Mutating a minibinder against a tRNA adenosine deaminase

The target was a tRNA adenosine deaminase from Corynebacterium.

Target sequence: MAKTIVLHPFEGVEFPTPSGTGMVRFGDDLDAVAAVLGPDFTRTPGSSRITFDEPFVHVSIGDGGVEFIELAADEPGAAIELGGVDLARLDAIECARHLREVNGDADVNEDEAPASYVYAGIGVSVWQSHALQTALDELAAARAADEEPEEGIDFFEGEVELARHFEAIGLASRGYVQEYFA

Starting binder sequence: MELKKQVYRFKYKKDGQYFKASAYLTDEGKILVFVYNFDDDTIEEFIFPASSSQRDLYNYLENR

Predicted complex (target, then binder):
């Protein structure tokens, strides 16, 4: 059965729980987050990022509480929705276009485009290791060259498969998102 | 150290060679990464803090 994680811009992220759903909210302390995501978490010395196992999620907790929540798109094996649209099902090109539309006239950090975007109007960030269009262009070039080893073609095909969707999706508080626009 | 679940997988190219990284969250609060080299069929292991994102792993492995 599919599970759904719901992004609520500037409020928090809604996770499925055994009893229904729960919200990790910006400003929450660790005890509140653990009440939603469970007691099995890891602190890493020198990092504000708390790691939860199930679902696998990173939660950054600063002086004012939760300020950033990052999801691996392939884990937790669930839909990741914003406004009823599953961002994990859109290809990365369509996802970026959709997020820009939702963001409206607010600023977009494109410093690492097309692999990464931060949308100031909704606090959403997306990242992938290799942009989908770049992967498609490289595969086409490899096929046209005819000189690539068969393993090389398979590698580029695998890159397109992995680049189909963004690999990391994050949600930031209003304060945290401004750090991308300093 | 026991593996709990795979949390990341990705491919990359470095120095003309092709690699696949498979990253696992462990029972000791670490991320253990197996890197397979397609060109010589070898596997290398790396250990990262549990706080490591896929981006952190990719940047380290591609630039090491």
């Amino acid at each position: 059965m599919a599970k759904t994680i719901v992004l609520h811009p500037f409020e928090g992220v809604e996770f499925p729980t055994p009893s229904g759903t729960g919200m990790v909210r910006f400003g929450d302390d660790l005890d509140a987050v653990a009440a939603v995501l469970g007691p099995d978490f890891t602190r890493t010395p020198g990092s504000s990022r708390i790691t939860f196992d199930e679902p696998f999620v990173h939660v950054s907790i600063g002086d004012g509480g939760v300020e950033f929540i990052e999801l691996a798109a392939d884990e937790p094996g669930a839909a990741i929705e914003l406004g009823g649209v599953d961002l994990a099902r859109l290809d990365a090109i369509e996802c970026a276009r959709h997020l820009r539309e939702v963001n409206g006239d607010a600023d977009v950090n494109e410093d690492e485009a097309p692999a990464s975007y931060v949308y100031a109007g909704i606090g959403v960030s997306v990242w992938q290791s290799h942009a989908l269009q770049t992967a498609l262009d490289e595969l086409a070039a490899a096929r046209a060259a005819d000189e690539e080893p068969e393993e090389g073609i398979d590698f580029f095909e695998g890159e397109v498969e992995l680049a189909r969707h963004f690999e990391a999706i994050g949600l930031a508080s209003r304060g945290y998102v401004q750090e991308y626009f300093a | 150290m026991e593996l709990k679940k795979q949390v990341y997988r990705f491919k990359y190219k470095k120095d003309g060679q092709y690699f696949k990284a498979s990253a696992y969250l462990t029972d000791e609060g670490k991320i253990l990464v197996f890197v397979y080299n397609f060109d010589d069929d070898t596997i290398e292991e790396f250990i990262f803090p549990a706080s490591s994102s896929q981006r952190d792993l990719y940047n380290y492995l591609e630039n090491r």

All structures and effects on binding described here were predicted by computer rather than measured.

The first step, K11Y/R55Q, was predicted to improve on the starting binder. On the binder's first strand, K11 had rested against the target's F155 and L162, and tyrosine extended this contact to G158 and E159, plausibly because a broad ring covers a helix surface well. In the binder's helix, Q55 kept the packing on the target's W127 but gave up arginine's salt bridge to E112. The binder's K13 also gained a salt bridge to the target's E138. Both mutations were carried forward, though their contributions could not be separated.

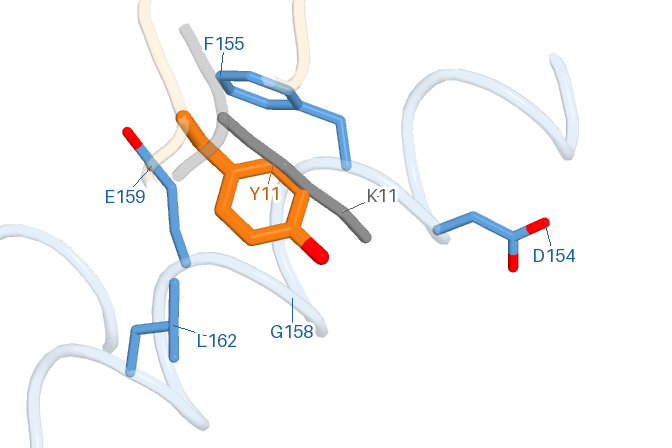
K11Y beside the target's F155, G158, E159 and L162, with the old side chain in gray, the new one in orange and target residues in blue. Only one of the repeated predictions is pictured each time, with dashes for its possible hydrogen bonds; a bond that most other predictions lack is treated as absent in the text.

K5Y/S51N left the modelled hold on the target far looser than that of the best design so far. Tyrosine kept the hydrogen bond from strand position 5 to the backbone of the target's D53 but, being uncharged, lost the salt bridges to E54 and E75. N51 retained serine's hydrogen bonds, yet its loop neighbors P49 and A50 lost contact with the target's T44 and T51, respectively. Either the missing charge or the disturbed loop could have been responsible.

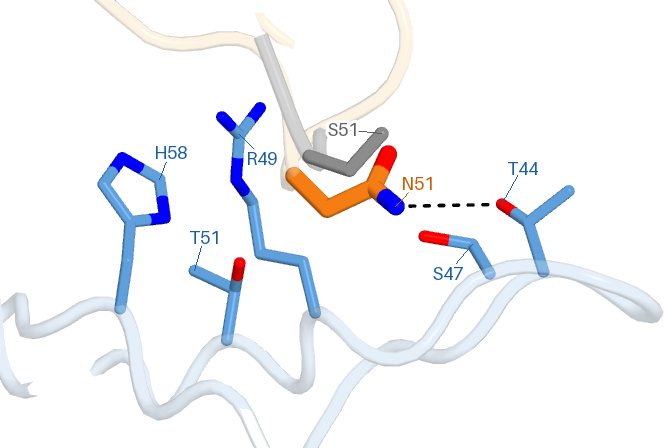
S51N with the target's T44, R49 and T51.

V7I/S53N seemed to hurt predicted binding. Isoleucine lay on the target's F56 as valine had, while N53 turned a marginal loop position into one that packed on the target's R49 and hydrogen-bonded to E70. Elsewhere, however, the binder's K13 and Y18 lost packing around the target's F155 and F156, which may have outweighed the local gain.

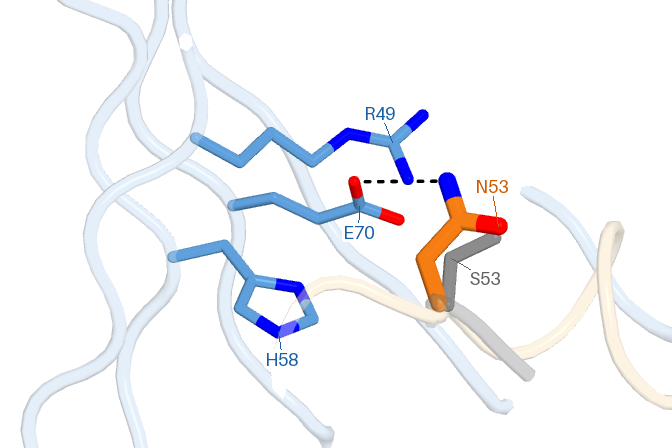
S53N with the target's R49, H58 and E70.

In the computational screen, Y8F/F10Y/Y12R/A50S was predicted to weaken binding sharply. The variant could not be placed reliably on the target, so only the old contacts offered clues. The binder's F10 and Y12 had been peripheral, but Y8 had packed on the target's F56 and A72. A50 had nestled against the target's T42 and T51, with backbone hydrogen bonds to T51 and H58, a setting that may favor alanine's small methyl group.

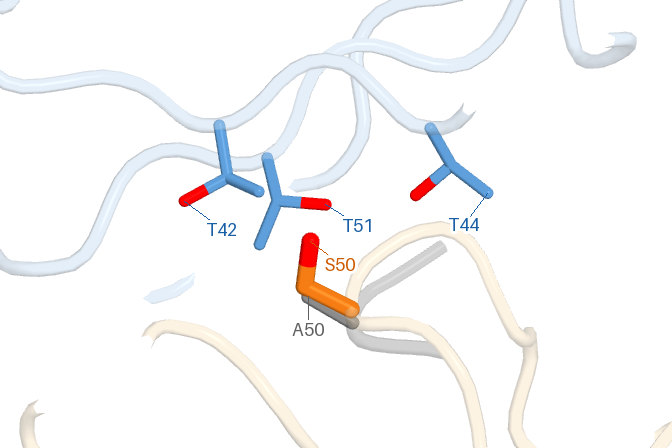
A50S, laid onto the earlier design's pose, with the target's T42, T44 and T51.

The computed effect of Y8R/R9F/F10Y/F38W was strongly unfavorable, again without a trustworthy complex. The mutations removed the binder's ring from the target's F56, eliminated the charge that paired with the target's D74, and enlarged a loop residue lying against its D154 and F155. No single one could be blamed.

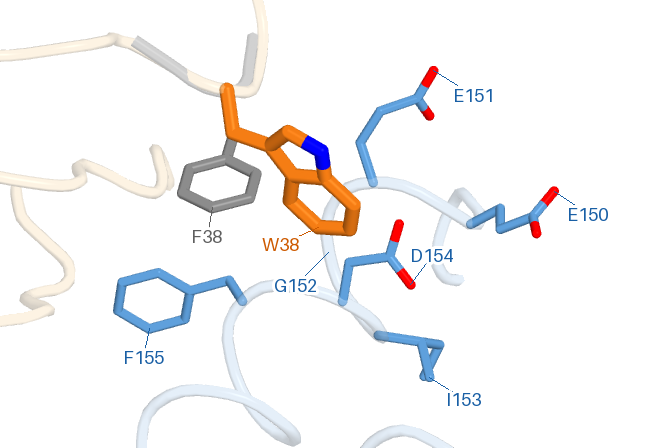
F38W, laid onto the earlier design's pose, near the target's D154 and F155.

K4F/Y18M/A50G/Q55F was a large predicted regression, and its binding mode was uncertain. The binder's K4 had formed a salt bridge with the target's D53, which phenylalanine cannot do, and Y18 on the second strand had packed on the target's F155 and F156. Glycine also removed the methyl group at binder position 50, while F55 put a bulky ring where glutamine had met the target's W127.

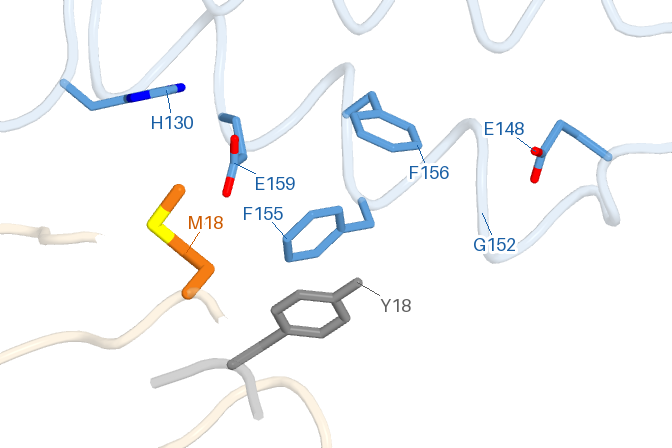
Y18M with the target's G152, F155 and F156.

With Y18F/F38V/A50L/Q55E, the expected grip became much looser and no dependable pose emerged. The first two mutations trimmed side chains resting on the target's F155. Leucine may have crowded the site by the target's T42 and T51, and glutamate may have been repelled by its E112.

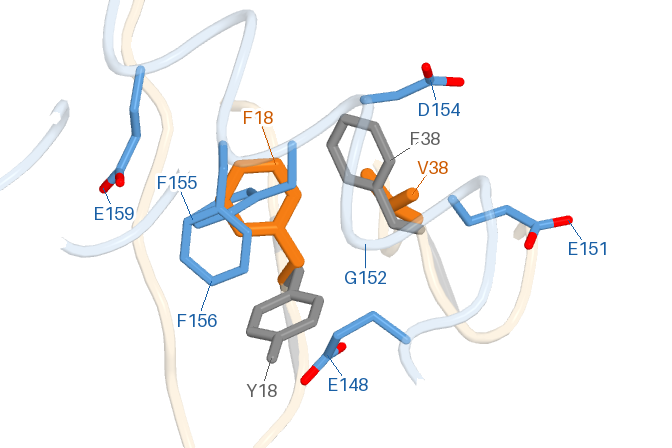
Y18F and F38V, laid onto the earlier design's pose, near the target's D154, F155 and F156.

Y8L/R9Q appeared to hurt badly in the prediction, leaving the binder's position unresolved. As in the fifth step, the binder lost both the ring that packed on the target's F56 and the positive charge facing its D74, this time with no other mutation involved.

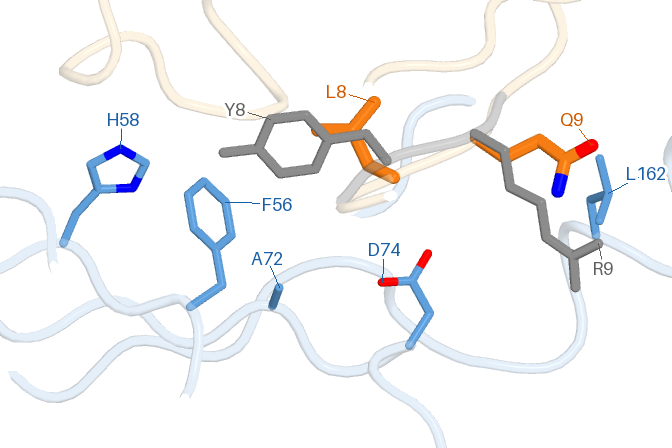
Y8L and R9Q with the target's F56, A72 and D74.

F38Y/D56E was predicted to strengthen binding. Y38 stayed on the target's F155 but no longer packed on D154, and E56 in the binder's helix preserved the salt bridge to the target's R49. These contacts did not explain the gain, although glutamate's longer reach may have suited the charge pair. Both mutations joined the best design so far.

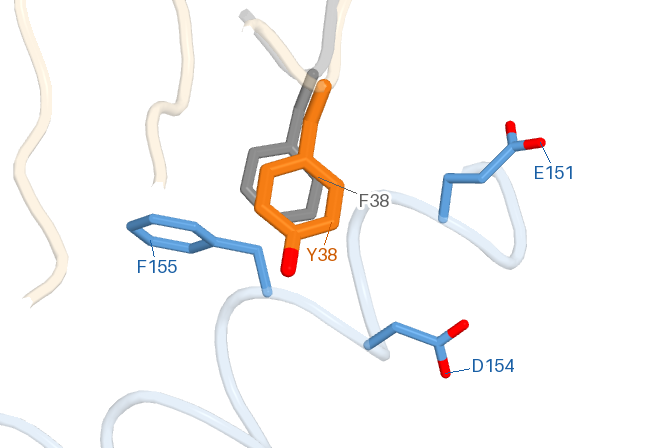
F38Y with the target's E151, D154 and F155.

For K5N/Y58Q, the calculated effect was highly unfavorable, with no credible placement on the target. Asparagine could not replace the salt bridges from the binder's K5 to the target's E54 and E75. Glutamine removed a helix ring that had lain across the target's W127, S129 and H130 and hydrogen-bonded to H130.

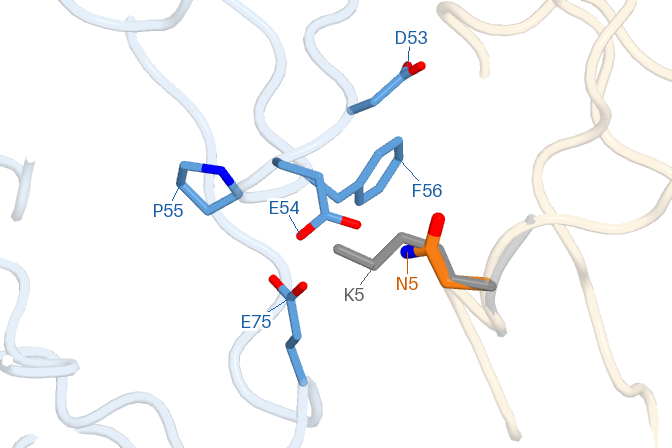
K5N, laid onto the earlier design's pose, with the target's D53, E54 and E75.

Q54Y/E56Q fell far behind the best design so far in predicted binding. In the binder's helix, Q54 had packed on the target's W127 and hydrogen-bonded to E167. Tyrosine instead reached the target's Q128, S129, E167 and A168, and both it and the binder's Y58 were now off W127. Q56 reduced the salt bridge with the target's R49 to a hydrogen bond. The new contacts apparently did not compensate for these losses.

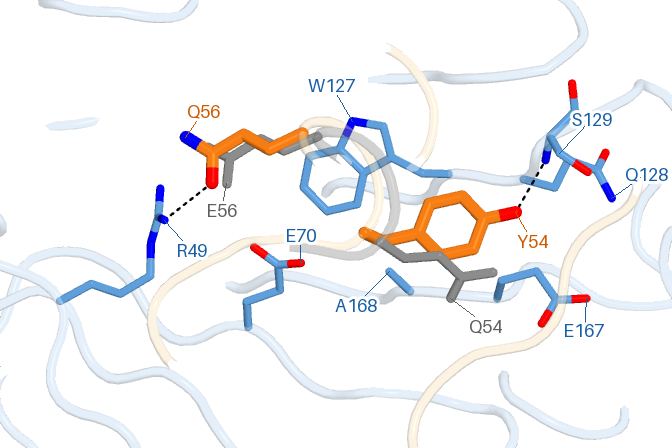
Q54Y and E56Q with the target's R49, W127, S129 and E167.

K4R/F10L/K13T/Y58H loosened the predicted hold greatly, and the geometry of the complex remained in doubt. R4 kept its charge and F10 had only grazed the target. Threonine, however, was too short and neutral to mimic the binder's K13, which had paired with the target's E138 and packed on F155, and H58 offered the target's W127 a smaller, more polar ring.

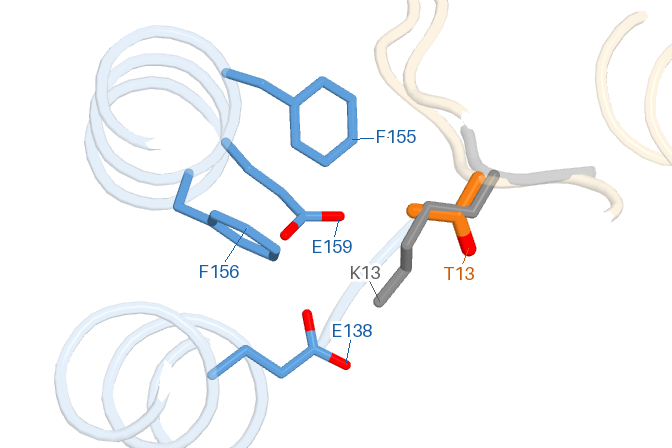
K13T, laid onto the earlier design's pose, with the target's E138 and F155.

Y11S/L25K seemed very damaging to computed binding and gave no reliable arrangement. Serine could hardly have covered the target's helix from F155 to L162 as tyrosine had. Lysine, meanwhile, replaced a hydrophobic strand residue that had rested on the target's D53, and the chance of a charge pair there did not rescue the variant.

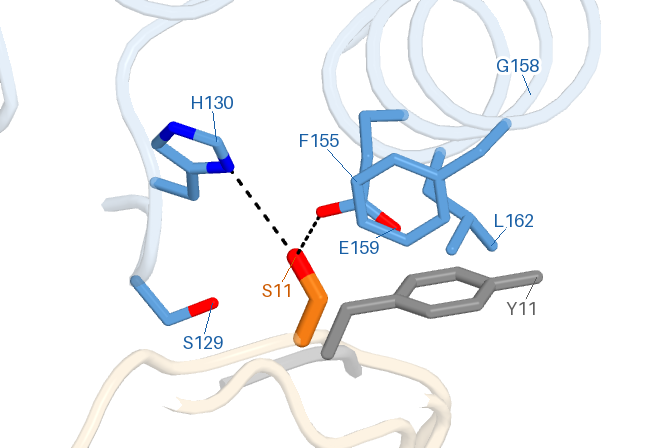
Y11S with the target's F155, G158, E159 and L162.

The screen predicted much weaker binding for F19N/Y58I, whose pose was also uncertain. The binder's F19 had only brushed the target's F155, though a polar replacement might have unsettled the binder's own fold. Isoleucine was hydrophobic but lacked the flat face that Y58 had presented to the target's W127 and H130.

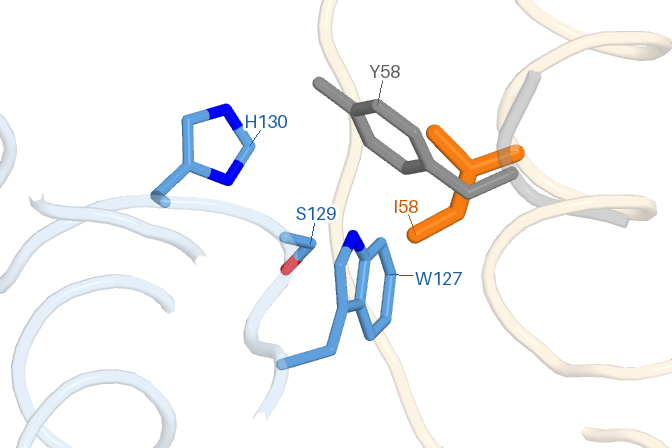
Y58I, laid onto the earlier design's pose, with the target's W127, S129 and H130.

The modelled effect of F19M/S51W was severely unfavorable. M19 remained at the edge of the interface. W51 kept the backbone hydrogen bond to the target's R49 and reached P45, but lost serine's hydrogen bond to T44 and its packing on R49. Together with the second step, this suggested that the binder's loop prefers a small residue here, though neither step isolated it.

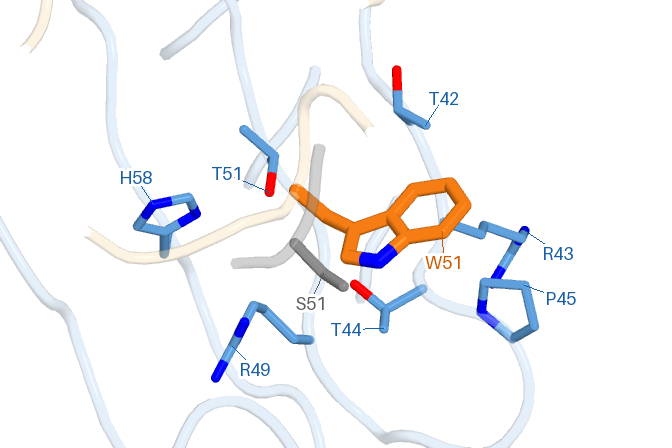
S51W with the target's T44, P45 and R49.

K5P/Q55M was a predicted step backward. M55 still packed on the target's W127, whereas P5 made no lasting contact, giving up the hydrogen bond to the target's D53 and the salt bridges to E54 and E75. Losing lysine was the likelier cause, in keeping with the other variants at this position.

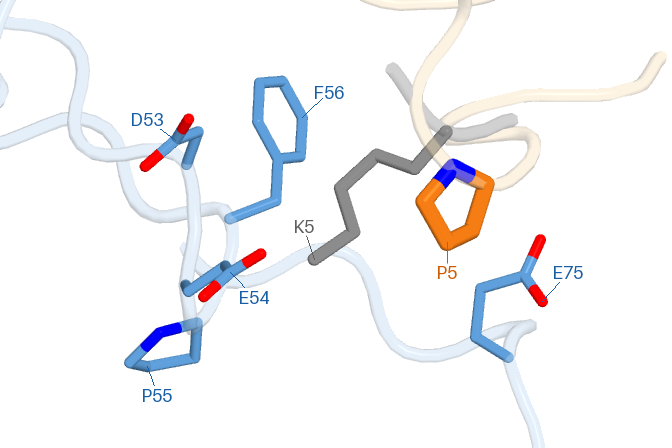
K5P with the target's D53, E54 and E75.

R9K/S52I/Q54A/Y58F tightened the predicted hold, and all four mutations were kept. Binder position 9, by now without its salt bridge, remained marginal, as did position 52. A54 and F58 gave up hydrogen bonds to the target's E167 and H130, respectively, but both still packed on W127. The binder's F10 joined them there, and Y11 lost its packing on the target's L162 while gaining a backbone hydrogen bond to H130. Nonpolar packing around W127 may therefore have mattered more than the lost side-chain bonds.

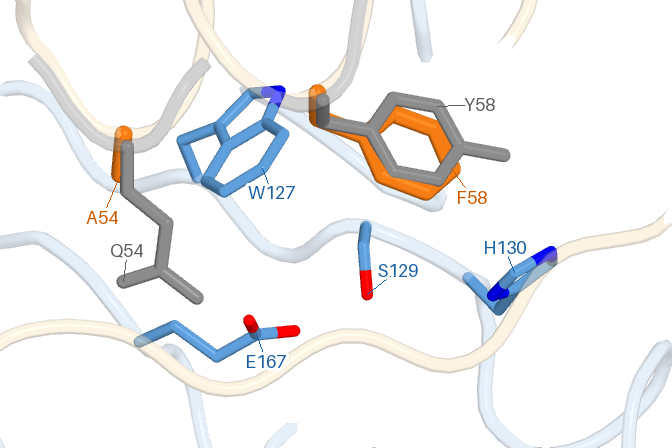
Q54A and Y58F with the target's W127, S129, H130 and E167.

This was the best design overall, combining R9K/K11Y/F38Y/S52I/Q54A/R55Q/D56E/Y58F. It was predicted to bind far better than the start, with a confidently modelled interface in which the binder's Y38 and Q55 also hydrogen-bonded to the target's D154 and E112, respectively.

Final binder sequence: MELKKQVYKFYYKKDGQYFKASAYLTDEGKILVFVYNYDDDTIEEFIFPASISAQELFNYLENR

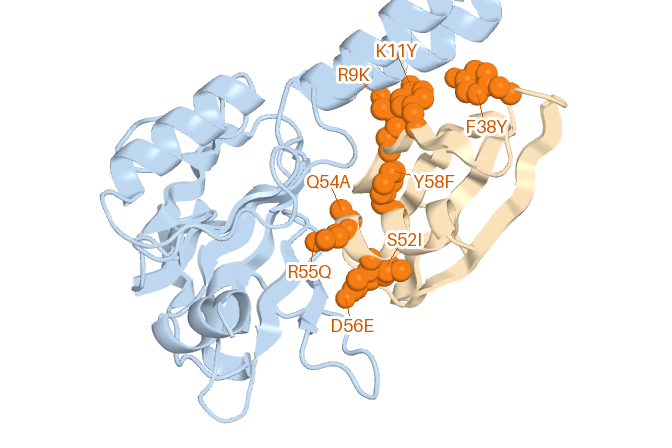
The final complex, with the target in pale blue, the binder in pale orange and side chains that differ from the start as orange spheres.

Since every step combined mutations, the preferences at single positions remained inferences. The predictions favored covering the target's exposed aromatic residues: the binder's Y11, Y18 and Y38 on F155, its V7 and Y8 on F56, and its F10, A54, Q55 and F58 around W127. They also favored complementary charges, with binder lysines 4, 5 and 13 facing the target's D53, E54/E75 and E138, respectively, and an acidic residue at binder position 56 facing R49. Small residues, A50 and S51, suited the binder loop that hydrogen-bonded through its backbone to the target's R49, T51 and H58. The changes to avoid, by these predictions, were removing those charges, stripping the rings from binder positions 8, 11 or 58, and adding bulk at positions 50, 51 or 54.